The target is a DUF4258 domain-containing protein from Chloroflexota, possibly just one domain of it.

Target sequence: MSLRDIQERIQTNNYCLTRHALEECRARQIRLQDVKDAVSNGKVIETHVDDWGFDCFLVAGERFKGDVIHVACKIVEDVLQINMVYYPHPHLWEIDRKRKKR

Starting antibody Fv, numbered sequentially along each chain: VH: QVQLVESGPEMRKPGESLKISCKTSGYFGFFFSFAWVRQLPGKGLQWMGIIYRVDGDTRYHPSVQGHVTMSTDSSLTTAYLQWSSLKASDTGIYYCARDSSIDRERSLFRSWGQGTLVTVSS VL: DIQLTQSPDSLAVSLGERATINCKSSQSLFDSTYNKNLLAWYQHKSGQPPKLLFFWASKRESGVSDRFSGSGSGTDFTLTIDNLQAEDVALYYCQHYYNLPANFGQGTKLEIK

All structures and effects here are computed, not measured, and come from comparing predicted interfaces.

The first variant makes heavy-chain S100N and L108I in CDR-H3, where Ser100 hydrogen-bonds through its backbone to target Asp51 and Leu108 rests on target Trp52. The result is a predicted affinity gain, and this becomes the parent sequence. Asn100 keeps the backbone bond while also packing against and hydrogen-bonding to target His48, and Ile108 covers both Asp51 and Trp52. The longer amide and the differently branched side chain may both fit this stretch better.

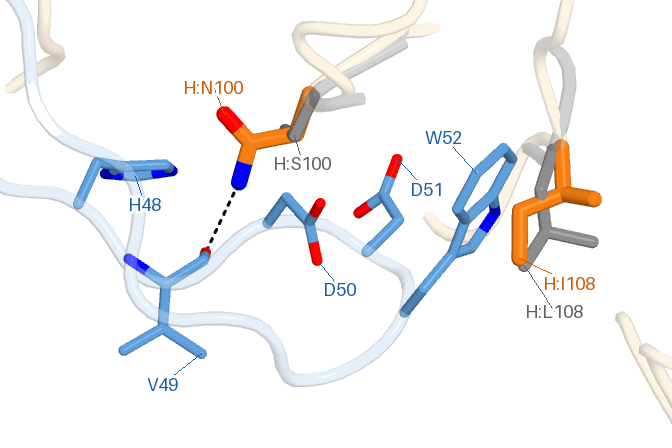
Heavy-chain S100N and L108I near target His48, Asp51 and Trp52, with old side chains gray, new ones orange and target residues blue. Dashes in these pictures mark polar contacts in a single prediction; a bond that most other predictions lack is treated as absent in the text.

Next come heavy-chain F30H and F31Y with light-chain T33S. Both phenylalanines, in CDR-H1, lie against target Glu46 and Leu58, while Thr33 grazes target Val76 and Gln81. With these substitutions, the binder is predicted to bind about as tightly, so the parent stays. His30 and Tyr31 add hydrogen bonds, but heavy-chain Asn100 loses target His48, and the changes may cancel.

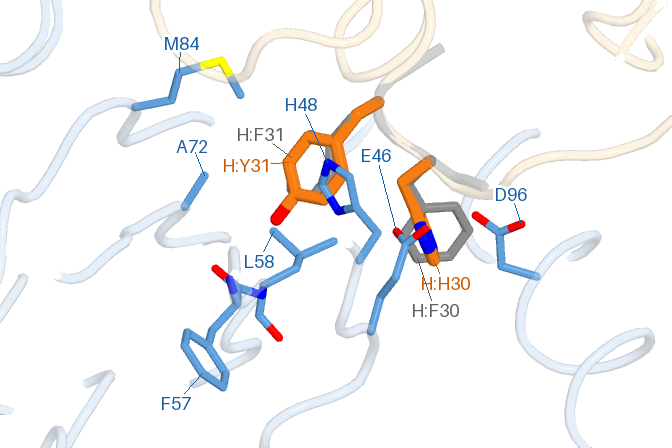
Heavy-chain F30H and F31Y near target Glu46, His48, Leu58 and Asp96.

Heavy-chain Y27N and I108L alter a tyrosine lying on target Arg99 and the isoleucine on target Asp51 and Trp52. Modeled together, they appear to leave binding about the same and are not kept. Asn27 makes no lasting contact, and Leu108 still reaches Trp52. Tyr27 seems dispensable here, and either aliphatic residue may serve at 108.

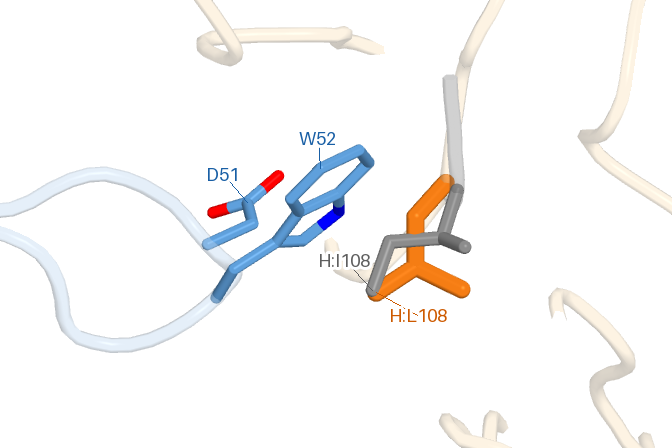
Heavy-chain I108L beside target Asp51 and Trp52.

Another variant combines heavy-chain S101F and E105T with light-chain F55T. Ser101 skims the target's Asp50 to Trp52 loop, Glu105 forms a salt bridge with target Arg19, and Phe55 packs against Trp52. Predicted affinity falls. Phe101 reaches Trp52 and Thr105 meets target His20, but Thr55 touches nothing steadily and heavy-chain Asn100 lets go of target His48. The new packing apparently cannot repay these losses.

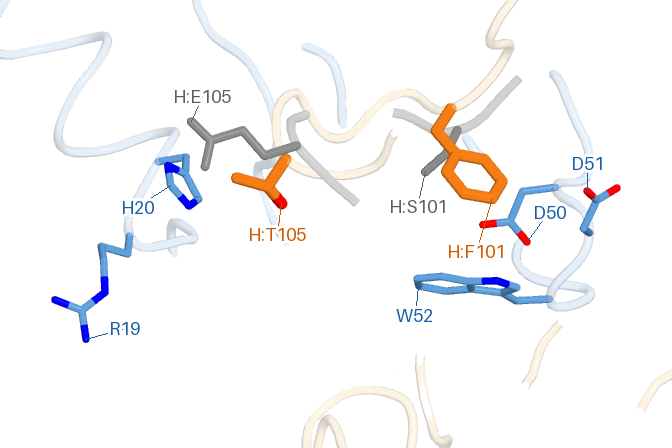
Heavy-chain S101F and E105T with target Arg19, His20 and Trp52.

Heavy-chain G29Y, D103A and I108A follow. Gly29 hardly meets the target, Asp103 pairs with target Lys74 and hydrogen-bonds to Asn83, and Ile108 covers target Asp51 and Trp52. With this set, the binder is expected to bind far less tightly. Tyr29 finds target His48, but Ala103 offers only packing and Ala108 loses contact. Heavy-chain Glu105 takes over the bonds to Lys74 and Asn83, which suggests that shrinking these side chains rearranges the loop.

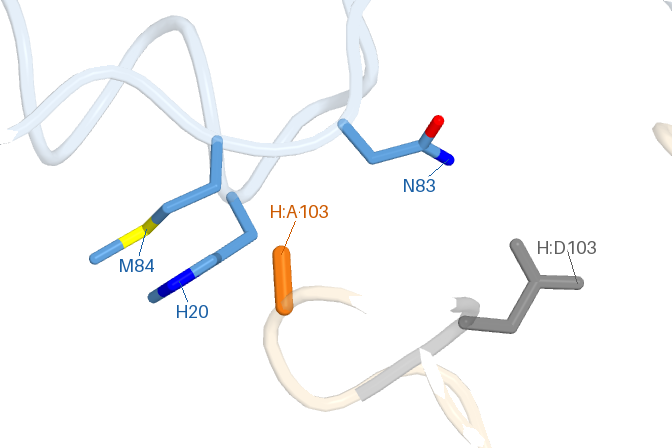
Heavy-chain D103A near target His20, Asn83 and Met84, with the old binder laid onto the new pose.

Heavy-chain F30H returns with heavy-chain R110V and light-chain Y34N. Phe30 spreads over the target around Leu58, and Arg110 forms a salt bridge with target Asp51. Tyr34 packs on target Trp52, Phe54 and Val76 and hydrogen-bonds to Lys74 and Gln81. The modeled effect is a severe impairment of binding. Val110 cannot pair with a carboxylate, and Asn34 is too short to do more than brush the surface. Since His30 was tolerated earlier, these two are the likelier causes.

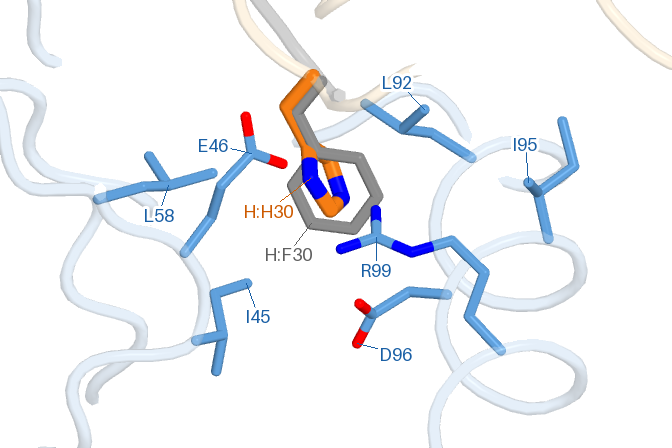
Heavy-chain F30H among target Glu46, Leu58, Leu92 and Asp96.

Heavy-chain S101Y and light-chain F55K revisit the serine skimming the target's Asp51 loop and the phenylalanine on target Trp52. The variant shows a predicted affinity loss. Tyr101 packs on target Met84 and Lys55 bonds to the Asp51 backbone, but heavy-chain Ile102 loses Met84 and heavy-chain Asp103 loses target Lys74. Both trials with a ring at 101 also remove Phe55, so crowding and lost aromatic packing are equally plausible reasons.

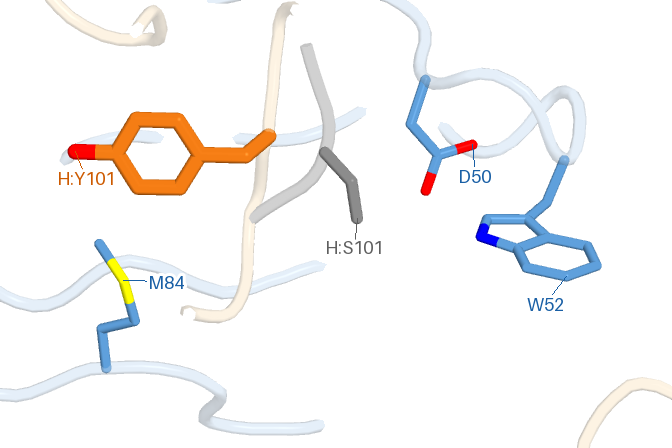
Heavy-chain S101Y with target Asp50, Trp52 and Met84.

Now take heavy-chain F31Y, V54D and D103N. Phe31 touches target Glu46 and Leu58, Val54 in CDR-H2 sits on target Tyr86, and Asp103 pairs with target Lys74. With all three, the binder is predicted to bind much more weakly. No reliable pose emerges, so contacts cannot explain the drop, though neutralizing Asp103 and charging position 54 are both candidates.

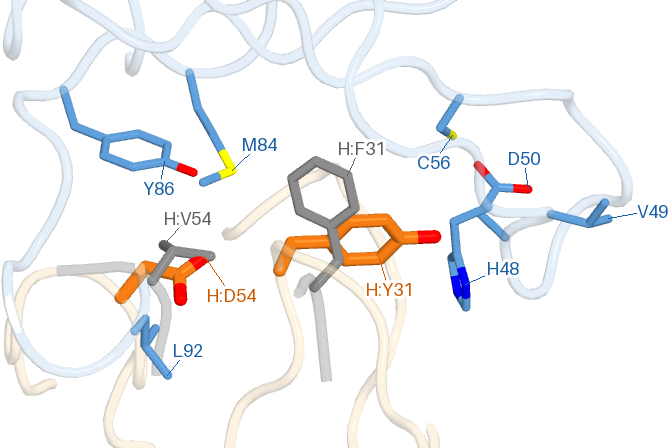
Heavy-chain F31Y and V54D with target His48, Met84, Tyr86 and Leu92.

Heavy-chain Y27V and D103Y replace the tyrosine on target Arg99 and the aspartate held by target Lys74 and Asn83. In the model, this pair greatly impairs binding. Val27 loses contact, and Tyr103 only grazes Lys74. Removing Tyr27 was tolerated before, so the likelier problem is a bulky neutral ring where a small acid used to sit.

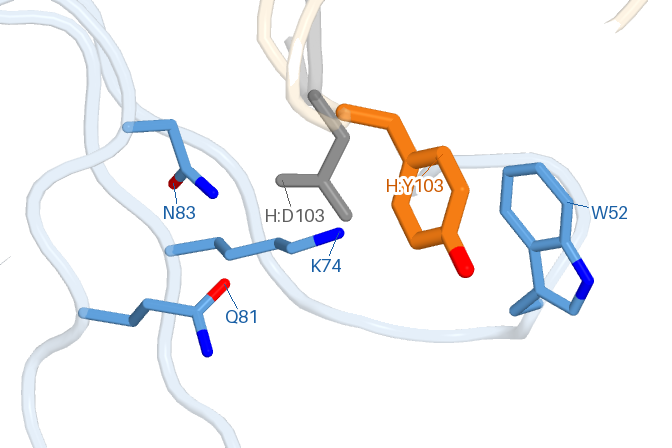
Heavy-chain D103Y near target Trp52, Lys74, Gln81 and Asn83.

The next variant carries heavy-chain D57E and R106F with light-chain T33A. Asp57 has no steady partner, Arg106 lies on target Trp52, and Thr33 brushes target Val76 and Gln81. Predicted affinity rises, making this the parent sequence. Phe106 packs on Trp52, heavy-chain Asp99 gains a hydrogen bond to it, and heavy-chain Arg98 pairs with target Asp51. Ala33 remains peripheral, and Glu57 sits near the like-charged target Glu24. Ring-on-ring packing is an attractive explanation, but no variant isolates it.

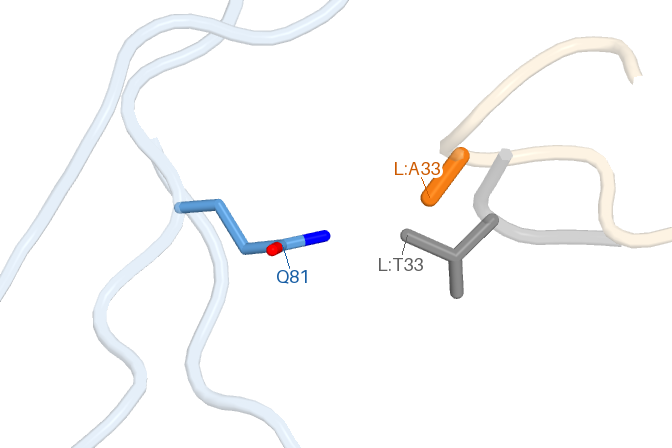
Light-chain T33A beside target Gln81.

Heavy-chain Y52R and N100M change a tyrosine with no stable contact and the asparagine nestled along target His48, Asp50 and Asp51. With them, the binder is expected to bind far less tightly. Arg52 bonds to target His20 and Glu24 but approaches the positive Arg28. Met100 keeps a backbone bond to His48 but loses the hydrogen bonds to Asp51. Repulsion and the missing amide may outweigh the new salt bridge.

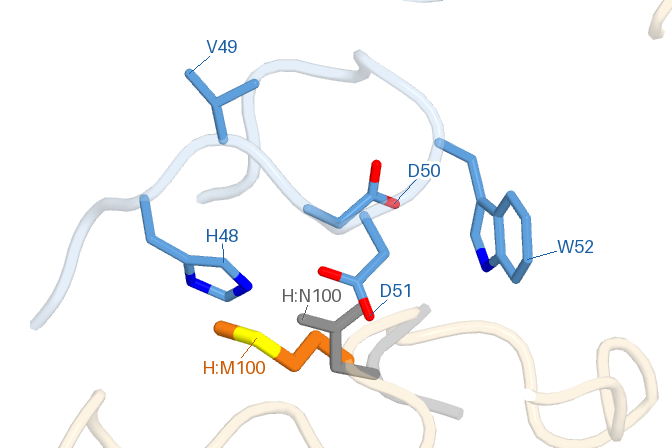
Heavy-chain N100M along target His48 to Trp52.

Heavy-chain I108A and light-chain F55Y both alter residues that pack on target Trp52. Here the model points to a large loss of binding. Both replacements still touch Trp52, yet heavy-chain Arg98 and Arg110 lose their salt bridges to target Asp51. Both Ala108 variants fare badly, hinting that bulk here supports the loop, although the new hydroxyl could also contribute.

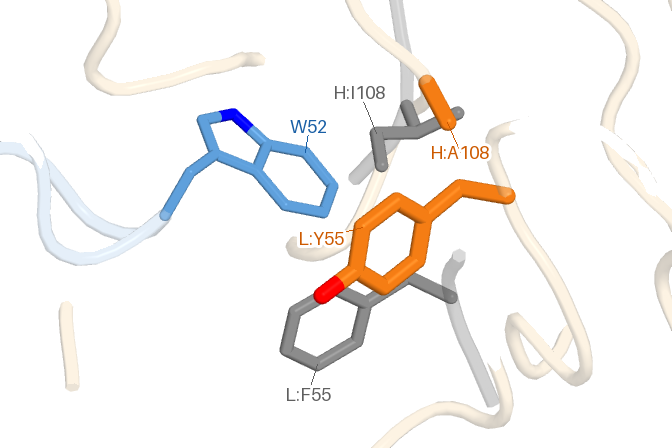
Heavy-chain I108A and light-chain F55Y around target Trp52.

Heavy-chain V54D is now paired with light-chain N99E. Val54 packs on target Met84 and Tyr86, and Asn99 scarcely reaches target Arg19. The variant brings a predicted affinity gain and becomes the parent sequence. Asp54 forms a salt bridge with target Arg99, heavy-chain Phe31 settles on Met84, and light-chain Glu99 has no steady contact. The new charge pair may help, and the earlier drop with Asp54 probably reflects its companions or that older parent.

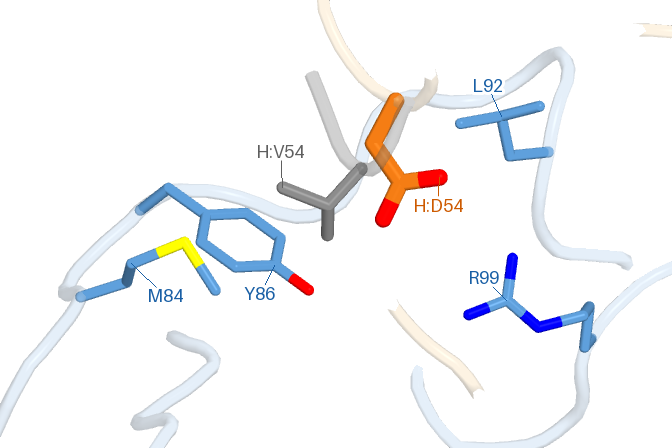
Heavy-chain V54D with target Met84, Tyr86, Leu92 and Arg99.

Heavy-chain D99N comes with light-chain Y97F and Y98L. Asp99 hydrogen-bonds to target Trp52 but lies near the negative target Asp51, and neither tyrosine has a lasting contact. With these substitutions, the binder is predicted to bind about equally well, and the parent stands. Asn99 keeps the bond without the repulsion, while Phe97 and Leu98 stay off the target. Any benefit is either small or offset.

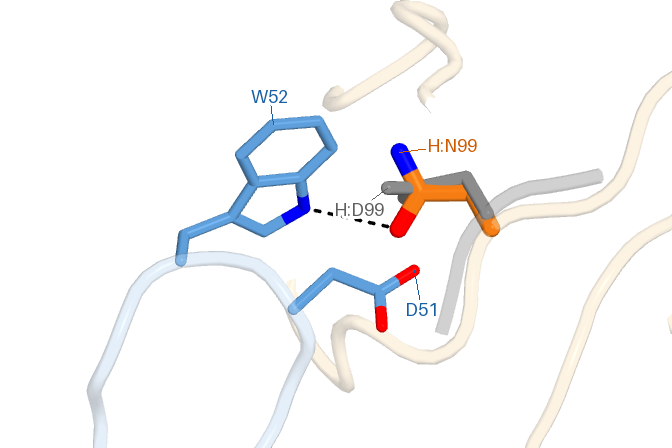
Heavy-chain D99N beside target Asp51 and Trp52.

Consider heavy-chain F30V, N100S and D103N. Phe30 now lies across target Glu46 to His48 and Cys56 to Leu58, Asn100 holds target His48 and Asp51, and Asp103 only skims target Lys74. The modeled combination sharply impairs binding and yields no trustworthy pose. Shortening two well-placed side chains is a plausible cause, though Asp103 may matter beyond its visible contacts.

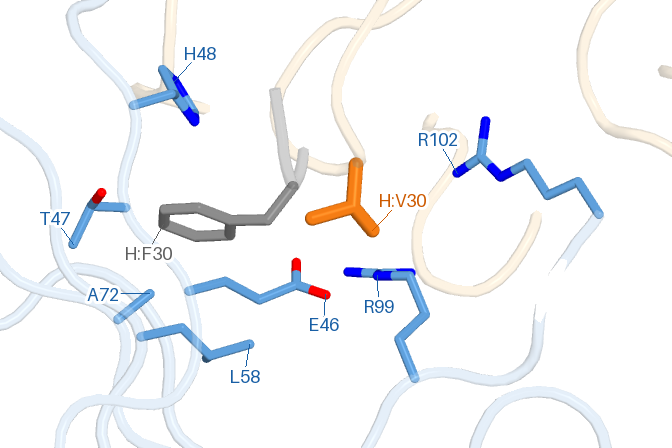
Heavy-chain F30V near target Glu46, His48 and Leu58, with the variant laid onto the earlier design's pose.

Heavy-chain F30Y, D54P and N100H change the ring on the target's strands, the partner of target Arg99 and the amide on target Asp51. Predicted affinity falls steeply. Tyr30 barely reaches the target, Pro54 trades the salt bridge for packing on target Met84 and Tyr86, and His100 loses the Asp51 bond. Position 30 may lack room for a hydroxyl, but all three losses could contribute.

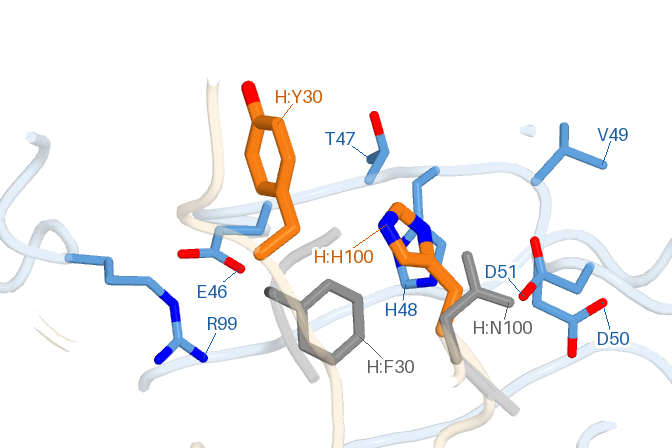
Heavy-chain F30Y and N100H with target Glu46, His48, Asp51 and Arg99.

Heavy-chain D99N and light-chain Y97F reappear, this time with heavy-chain E105K. Asp99 sits by target Asp51 and Trp52, while Glu105 and Tyr97 have no steady partners. With this combination, the binder is predicted to bind more tightly, and it is kept. Asn99 again preserves the Trp52 bond without repulsion, and Lys105 and Phe97 make no lasting contact. The similar variant that made no headway differs in having Glu105 and light-chain Leu98, so either position could matter, but the contacts do not explain how.

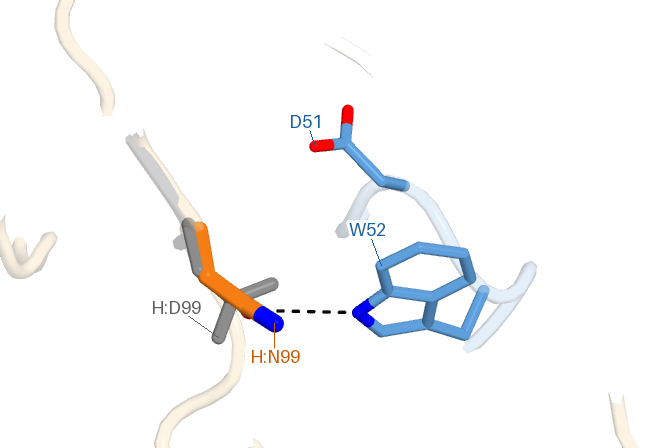
Heavy-chain D99N next to target Asp51 and Trp52.

That variant is the best overall, with a confidently modeled interface and far better predicted binding than the start. It carries heavy-chain V54D, D57E, D99N, S100N, E105K, R106F and L108I, plus light-chain T33A, Y97F and N99E.

Final sequence: VH: QVQLVESGPEMRKPGESLKISCKTSGYFGFFFSFAWVRQLPGKGLQWMGIIYRDDGETRYHPSVQGHVTMSTDSSLTTAYLQWSSLKASDTGIYYCARNNSIDRKFSIFRSWGQGTLVTVSS VL: DIQLTQSPDSLAVSLGERATINCKSSQSLFDSAYNKNLLAWYQHKSGQPPKLLFFWASKRESGVSDRFSGSGSGTDFTLTIDNLQAEDVALYYCQHFYELPANFGQGTKLEIK

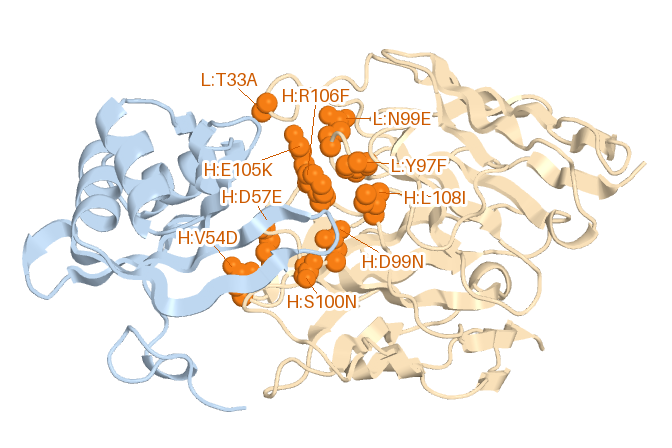
The final complex, with the target pale blue, the binder pale orange and side chains that differ from the start as orange spheres.

The predictions favor surrounding target Trp52 with substantial hydrophobic side chains: heavy-chain Phe106 and Ile108 and light-chain Phe55. The neighboring target Asp51 suits a positive partner, heavy-chain Arg110, and neutral amides at heavy-chain 99 and 100. Heavy-chain Phe30 covers the target strands around His48 and Leu58, while light-chain Tyr34 supplies both a ring and hydrogen bonds near target Lys74 and Gln81. Heavy-chain Ile102, against target Ala72 and Met84, and Arg104, on target His20, also carry the interface, though neither was varied.

The predictions also favor keeping heavy-chain Asp103, since every variant replacing it does far worse, and tentatively Asp54, although neither has a steady contact in the final model. They argue against alanine at heavy-chain 108, rings at 101, replacing Asn100, or shortening heavy-chain Arg110 and light-chain Tyr34. Each warning comes from combined substitutions, but the pattern recurs: new contacts seldom make up for disturbing the hold on the target's His48 to Trp52 stretch.